Designing a minibinder against Nocardia glycine cleavage system protein H

The target is glycine cleavage system protein H from Nocardia: MQVHQLPIDRAYTGKHLWVALAPGEGFADSPLRVGLTAAAVPDRAVAALRLPPIRSIVDAGVACGAVRMADGSEFAIHAPIGGLVTIHNAAALEQPELLAQDPFHAGWLFAVLPAPGSSSDGLLTHTRYLEELRTVTR

The starting minibinder is: MARNLSEKSLRILYALLREAMAEGDLSSVETLVPFVRAYVDYARERGEEVPDVEALLRALEEAERELRR

Here is the predicted structure of the unmutated complex.
């Protein structure tokens, strides 16, 4: 099974995050889970994860947390949508390796309740994200 | 039938606000109050039914009083 196989039932960002937003859905549902794509955590051990606080506001595209790799490198988590952080994935905080092992399911990070009146503009479809991956990784 | 899409979100916001108040987490209350108020206003402007809106509005008023102390 290929690690970079991308679910079609997600929206994506160019910073390698996904949002659990089905095609055609608006934001006015429940809190939306977010996570990293496999491209964010290639074949290297994840050592630690820092998430935005529960009950805090995050802004789309703004750094709100970080991932530290076993080799000591670190990268920022850029919120894929703006809104209120409602819950963390406690399993991912306890076992950060889930981010690399199962990034699209068990390795989700936190859930965001979108800010009122916000839109999914700026999120990429599966197809558009895949095209960006090909442009960078070819 | 499609459910009122804001109903679940409003219940979550109410619970988070109540929990922050009960814990004395005033920093979170300060963040939550404007967010909850904006969400209620947005839902009402769209003609959505807001169950238990009276309880939510009373919780907001309590929270606002705590922030003004």
């Amino acid at each position: 099974m290929q690690v970079h196989q991308l679910p079609i039932d997600r929206a994506y960002t160019g910073k390698h995050l996904w949002v659990a937003l089905a095609p055609g859905e608006g934001f006015a549902d429940s809190p939306l889970r977010v996570g990293l794509t496999a491209a964010a955590v290639p074949d290297r051990a994840v050592a630690a994860l820092r998430l935005p606080p529960i009950r805090s506001i995050v802004d789309a595209g703004v750094a709100c947390g970080a991932v530290r790799m076993a080799d000591g490198s670190e990268f920022a988590i850029h919120a894929p949508i703006g809104g209120l952080v409602t819950i963390h994935n406690a399993a991912a905080l306890e076992q950060p390796e889930l981010l690399a092992q199962d990034p699209f399911h068990a390795g989700w990070l936190f859930a965001v309740l979108p800010a009122p009146g916000s839109s999914s503009d700026g999120l990429l479809t599966h197809t558009r994200y895949l095209e960006e991956l090909r442009t960078v990784t070819r | 039938m499609a459910r009122n899409l804001s109903e679940k979100s409003l219940r979550i916001l109410y619970a988070l606000l109540r929990e922050a108040m009960a814990e004395g987490d005033l920093s979170s209350v300060e963040t939550l109050v404007p967010f909850v108020r904006a969400y209620v206003d947005y839902a009402r402007e769209r003609g959505e039914e807001v169950p238990d809106v009276e309880a939510l509005l009373r919780a907001l008023e309590e929270a606002e009083r705590e922030l003004r102390r």

None of these binders has been made or assayed; all structures and outcomes are predictions.

Trial 1 makes two replacements in the binder: K8Q in helix 1, where the lysine rests on target S30, and L32Y in helix 2, where the leucine meets target L84. The variant scores far below its parent, the starting design, and has no reliable pose. Tyrosine may be too bulky against L84, though the two effects cannot be separated.

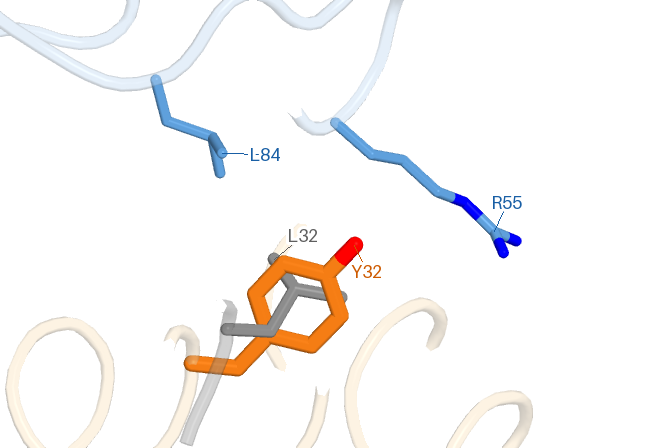
L32Y near target R55 and L84, with the old side chain gray, the new one orange and target residues blue. These views use one predicted model apiece and draw its polar contacts as dashes; a bond that most other predictions lack is treated as absent in the text.

Trial 2 pairs K8H, again beside target S30, with Y39W in helix 2, where the tyrosine lies on target L113 and P116. This is predicted to bind better and becomes the parent. H8 only grazes the target, whereas W39 extends to target D29 and A115 and hydrogen-bonds to the P114 backbone. The broader indole plausibly covers this patch better, although H8 may contribute.

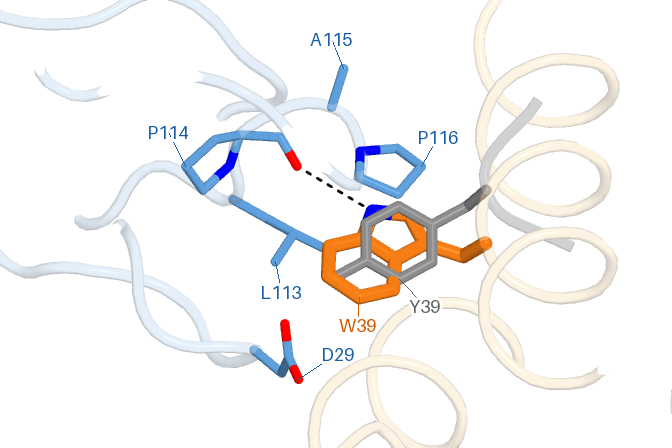
Y39W with target D29 and L113 through P116.

Trial 3 combines I12R in helix 1, over target P31 and T86, with A38P in helix 2, against target P116. It scores about level with the parent, which stays. R12 keeps only T86, and P38 still meets P116. New contacts from the binder's N-terminus may offset those W39 loses with target L113 and P114.

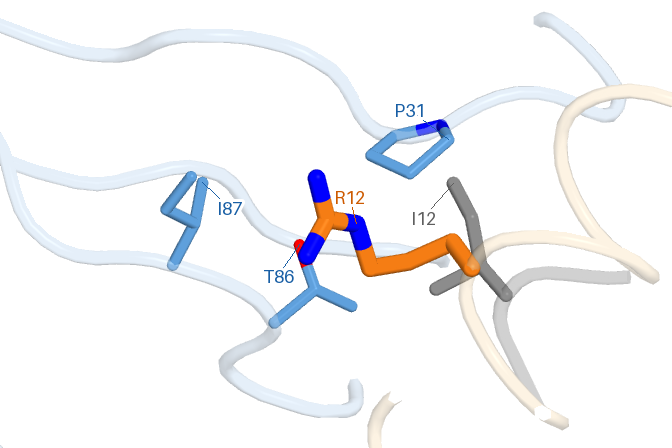
I12R with target P31, T86 and I87.

Trial 4 introduces A20I and L32K, where the helix 1 alanine touches target R55 and the leucine covers target L84. It comes out far behind in the prediction. The binder shifts, I20 finds no lasting contact, and binder E23 and D25 lose their salt bridges to R55. K32 merely brushes target R55 and I57; a positive charge probably suits neither the arginine nor its hydrophobic neighbors.

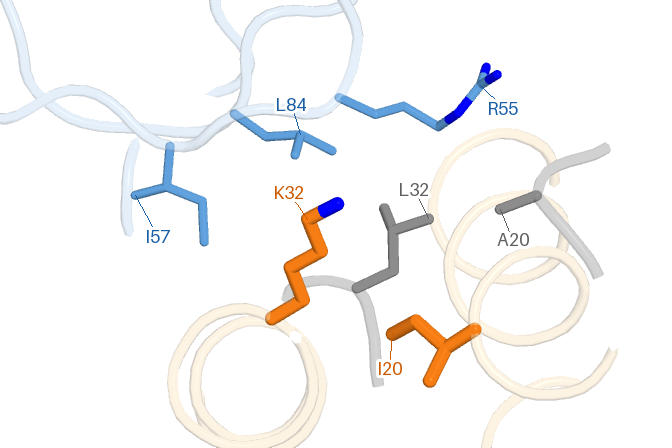
L32K and A20I with target R55, I57 and L84.

Trial 5 makes A20G and A38Q, replacing alanines that touch target R55 and P116 respectively. Predicted binding is essentially unchanged, and neither is kept. G20 hardly reaches R55, but binder L16 and S28 make new interactions with it, perhaps compensating. Q38 stays on P116.

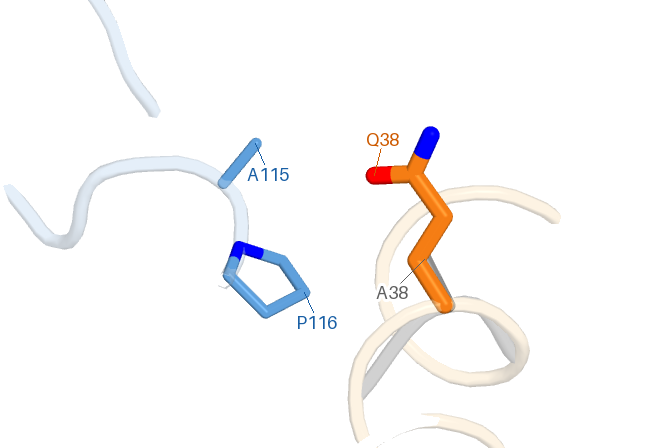
A38Q with target A115 and P116.

Trial 6 is S28D, at a helix 2 serine lying against target R55. It is computed to be about neutral, so serine remains. The aspartate forms a salt bridge with R55, but binder E19, E23 and D25 already surround that charge, so another acid may add little.

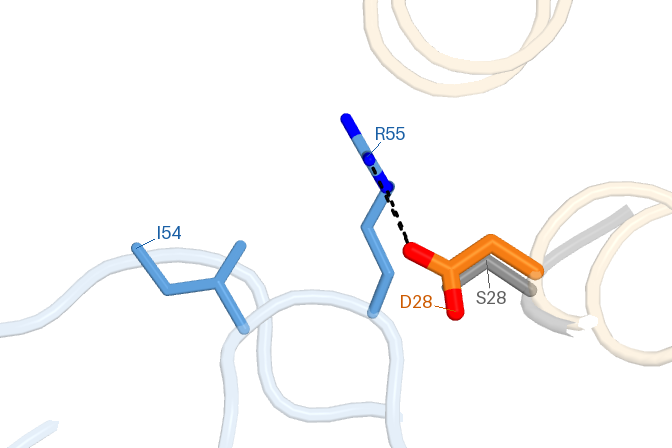
S28D with target I54 and R55.

Trial 7 couples D25E, at the loop aspartate that pairs with target R55, to S28T, against the same arginine. It scores far below the parent. T28 still touches R55, but E25 has no stable partner, and helix 1 loses contact with target T86. Since charge is conserved, the likely problem is geometry, from the longer acid or the branched threonine.

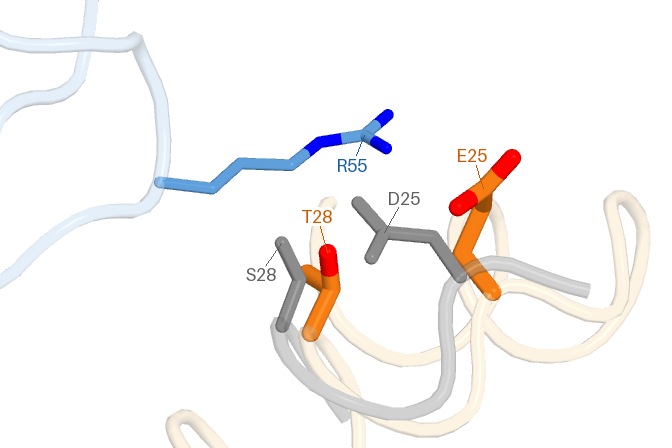
S28T and D25E with target R55.

Trial 8 is L5Y in the N-terminal loop, where the leucine just reaches target D29. The prediction is roughly a tie, and leucine stays. The tyrosine only skims target A28 and D29, apparently burying little of its ring.

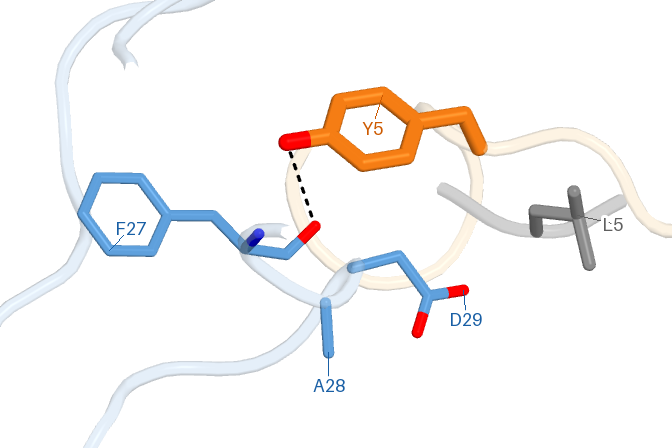
L5Y with target F27, A28 and D29.

Trial 9 joins A20L, against target R55, with R46M, at a helix 2 arginine salt-bridged to target D29. The variant is expected to be a weaker binder. L20 stays on R55, M46 has no steady contact, and binder I12 and L16 leave target T86, while F35 leaves target L113. Either the missing charge pair or crowding at position 20 could be responsible.

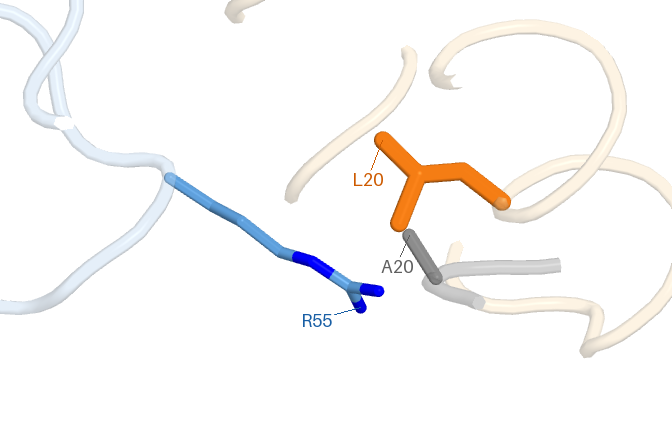
A20L with target R55.

Trial 10 is F35L, at the helix 2 ring spanning target I57, L84, L113, P114 and A115. The replacement is computed to be unfavorable. Leucine reaches only L84, and binder W39 loses its hydrogen bond to P114. This broad nonpolar surface seems to need the ring's size as well as its hydrophobicity.

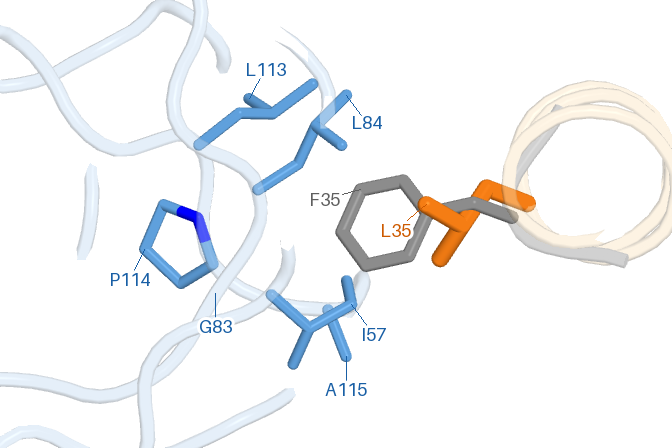
F35L with target I57, G83, L84 and L113 through A115.

Trial 11 brings together H8L, at the fringe of target S30 and P31, and D25W, at the loop's salt bridge to target R55. It is predicted to bind far worse and cannot be placed with confidence. Exchanging a short acid for a bulky neutral ring is the likelier cause, though it is not tested alone.

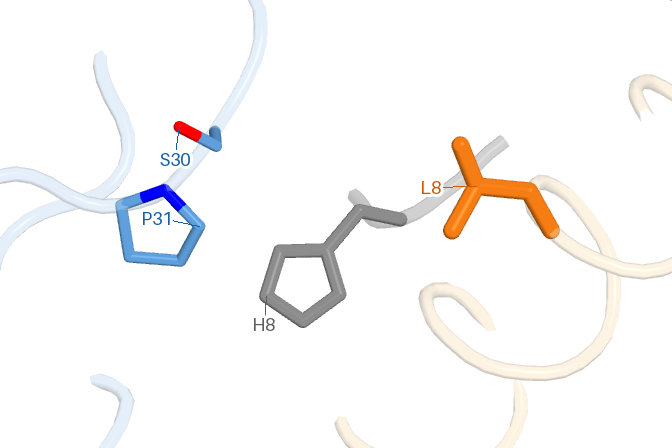
H8L near target S30 and P31, with the variant laid onto the parent's pose.

Trial 12 is Y42E in helix 2, where the tyrosine lies over target P116 and G117. It comes out ahead in the prediction and is carried forward. E42 touches only P116. Binder S6 and S28 gain hydrogen bonds to the target's D29 backbone and R55 respectively, while W39 loses target L113 and P114. The glutamate forms no salt bridge with the target, and its own contacts do not explain the gain.

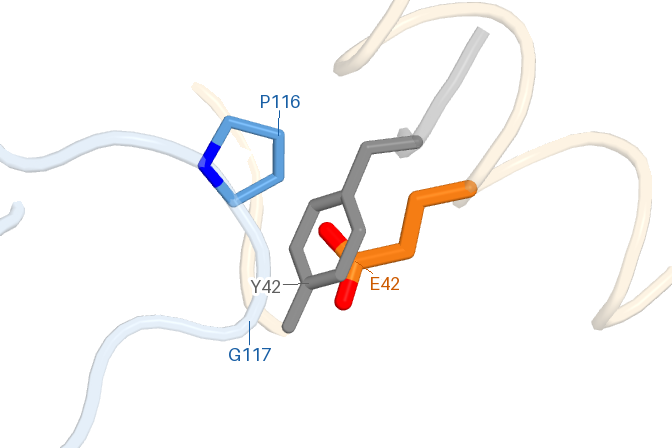
Y42E with target P116 and G117, the old binder laid onto the new pose.

Trial 13 makes I12N, where the isoleucine sits on target P31 and T86, and S28I, where the serine now hydrogen-bonds to target R55. It scores far below the parent, with no dependable pose. Lost nonpolar packing at 12 or a branched hydrophobe beside the arginine could each account for this.

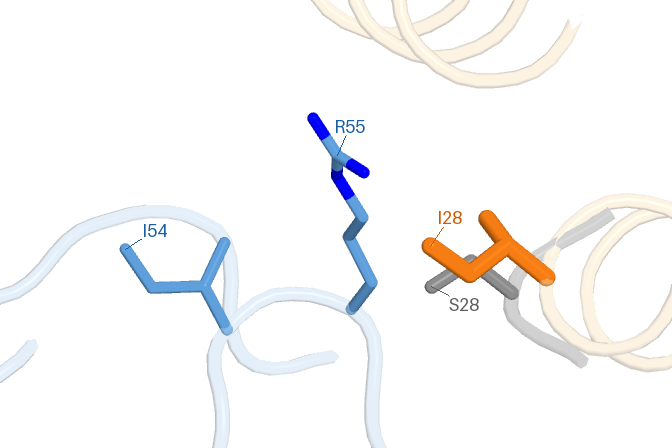
S28I with target I54 and R55.

Trial 14 combines M1S, at a terminus with no steady target contact, and A38G, against target P116. It is expected to be a stronger binder and becomes the parent. S1 lightly touches target E25 through F27, and G38 scarcely meets P116. Binder F35 now reaches P116, while W39 gains target A28 and regains its bond to P114. Removing the methyl may let these rings settle, but the credit belongs to the pair.

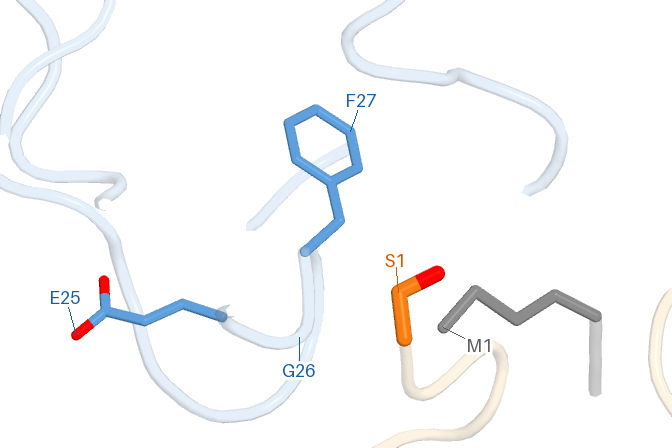
M1S with target E25, G26 and F27, the old binder laid onto the new pose.

Trial 15 pairs E19P, at a helix 1 salt bridge to target R55, with E42W, which replaces a glutamate now on target P116 and G117. The combination is computed to be unfavorable. W42 keeps the same partners, while P19 hardly reaches R55. Proline removes the charge and may distort the helix, though the tryptophan could also cost something.

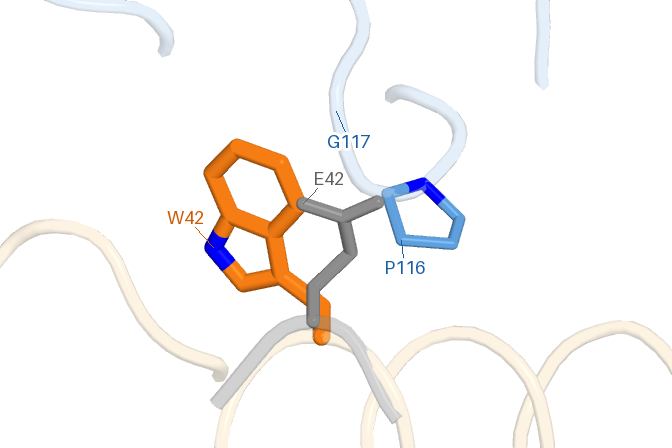
E42W with target P116 and G117.

Trial 16 alters helix 1 with L16Q, where the leucine lies on target R55 and T86, and E23G, at another salt bridge to R55. It is predicted to bind worse. Q16 hydrogen-bonds to R55 and the T86 backbone, but binder G23 and A20 lose hold of the arginine. The new bonds apparently do not repay what is lost.

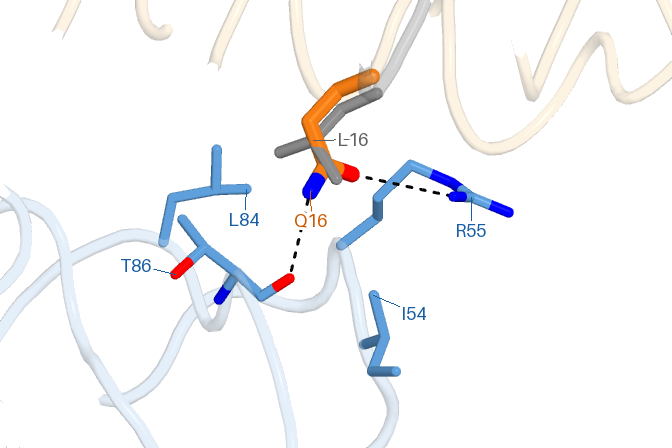
L16Q with target I54, R55, L84 and T86.

Trial 17 makes W39Y and E42Y, where the tryptophan engages target A28 and P114 through P116, and the glutamate touches target P116 and G117. It comes out far behind in the prediction. Y42 keeps the glutamate's partners, and Y39 still bonds to P114 but trades A28 and A115 for target L113. Binder L16 and S28 also lose interactions with target R55. The result agrees with trials 2 and 12, and suggests that any advantage of tryptophan lies more in its shape than its hydrogen bond.

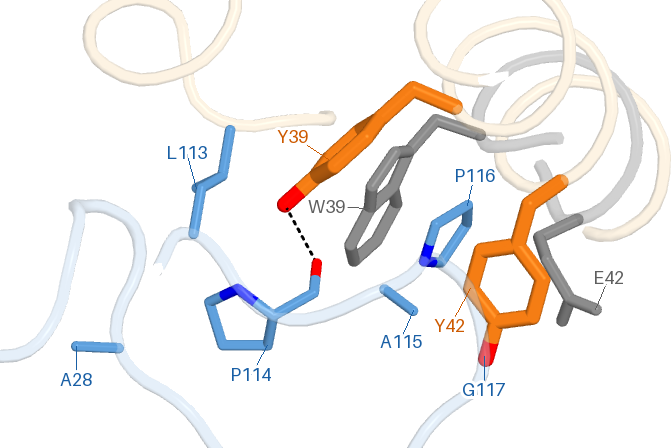
W39Y and E42Y with target A28 and L113 through G117.

The best design, from trial 14, carries M1S, K8H, A38G, Y39W and Y42E. It scores far above the start and has a confidently predicted interface: SARNLSEHSLRILYALLREAMAEGDLSSVETLVPFVRGWVDEARERGEEVPDVEALLRALEEAERELRR

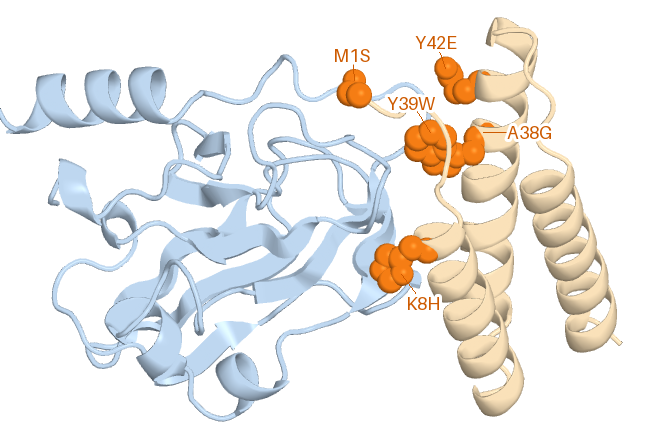
The final complex, with the target pale blue, the binder pale orange and side chains that differ from the start as orange spheres.

The predictions favor a binder that surrounds target R55 with acids at 19, 23 and 25 and covers the neighboring surface with nonpolar side chains. Binder I12 and L16 lie over target T86, L32 sits on target L84, and F35 and W39 spread broad rings across the target's L113 to P116 stretch. Single replacements support phenylalanine over leucine at 35 and glutamate over tyrosine at 42; most other preferences rest on paired changes and are less certain.

The models also favor small residues at binder positions 20 and 28, while 38 accepts several kinds, including the final glycine. They argue against bulk at 20, branching at 28, tyrosine or lysine at 32, aromatic rings at 42, and disturbing the acids around target R55. An extra salt bridge or hydrogen bond does not by itself ensure better predicted binding.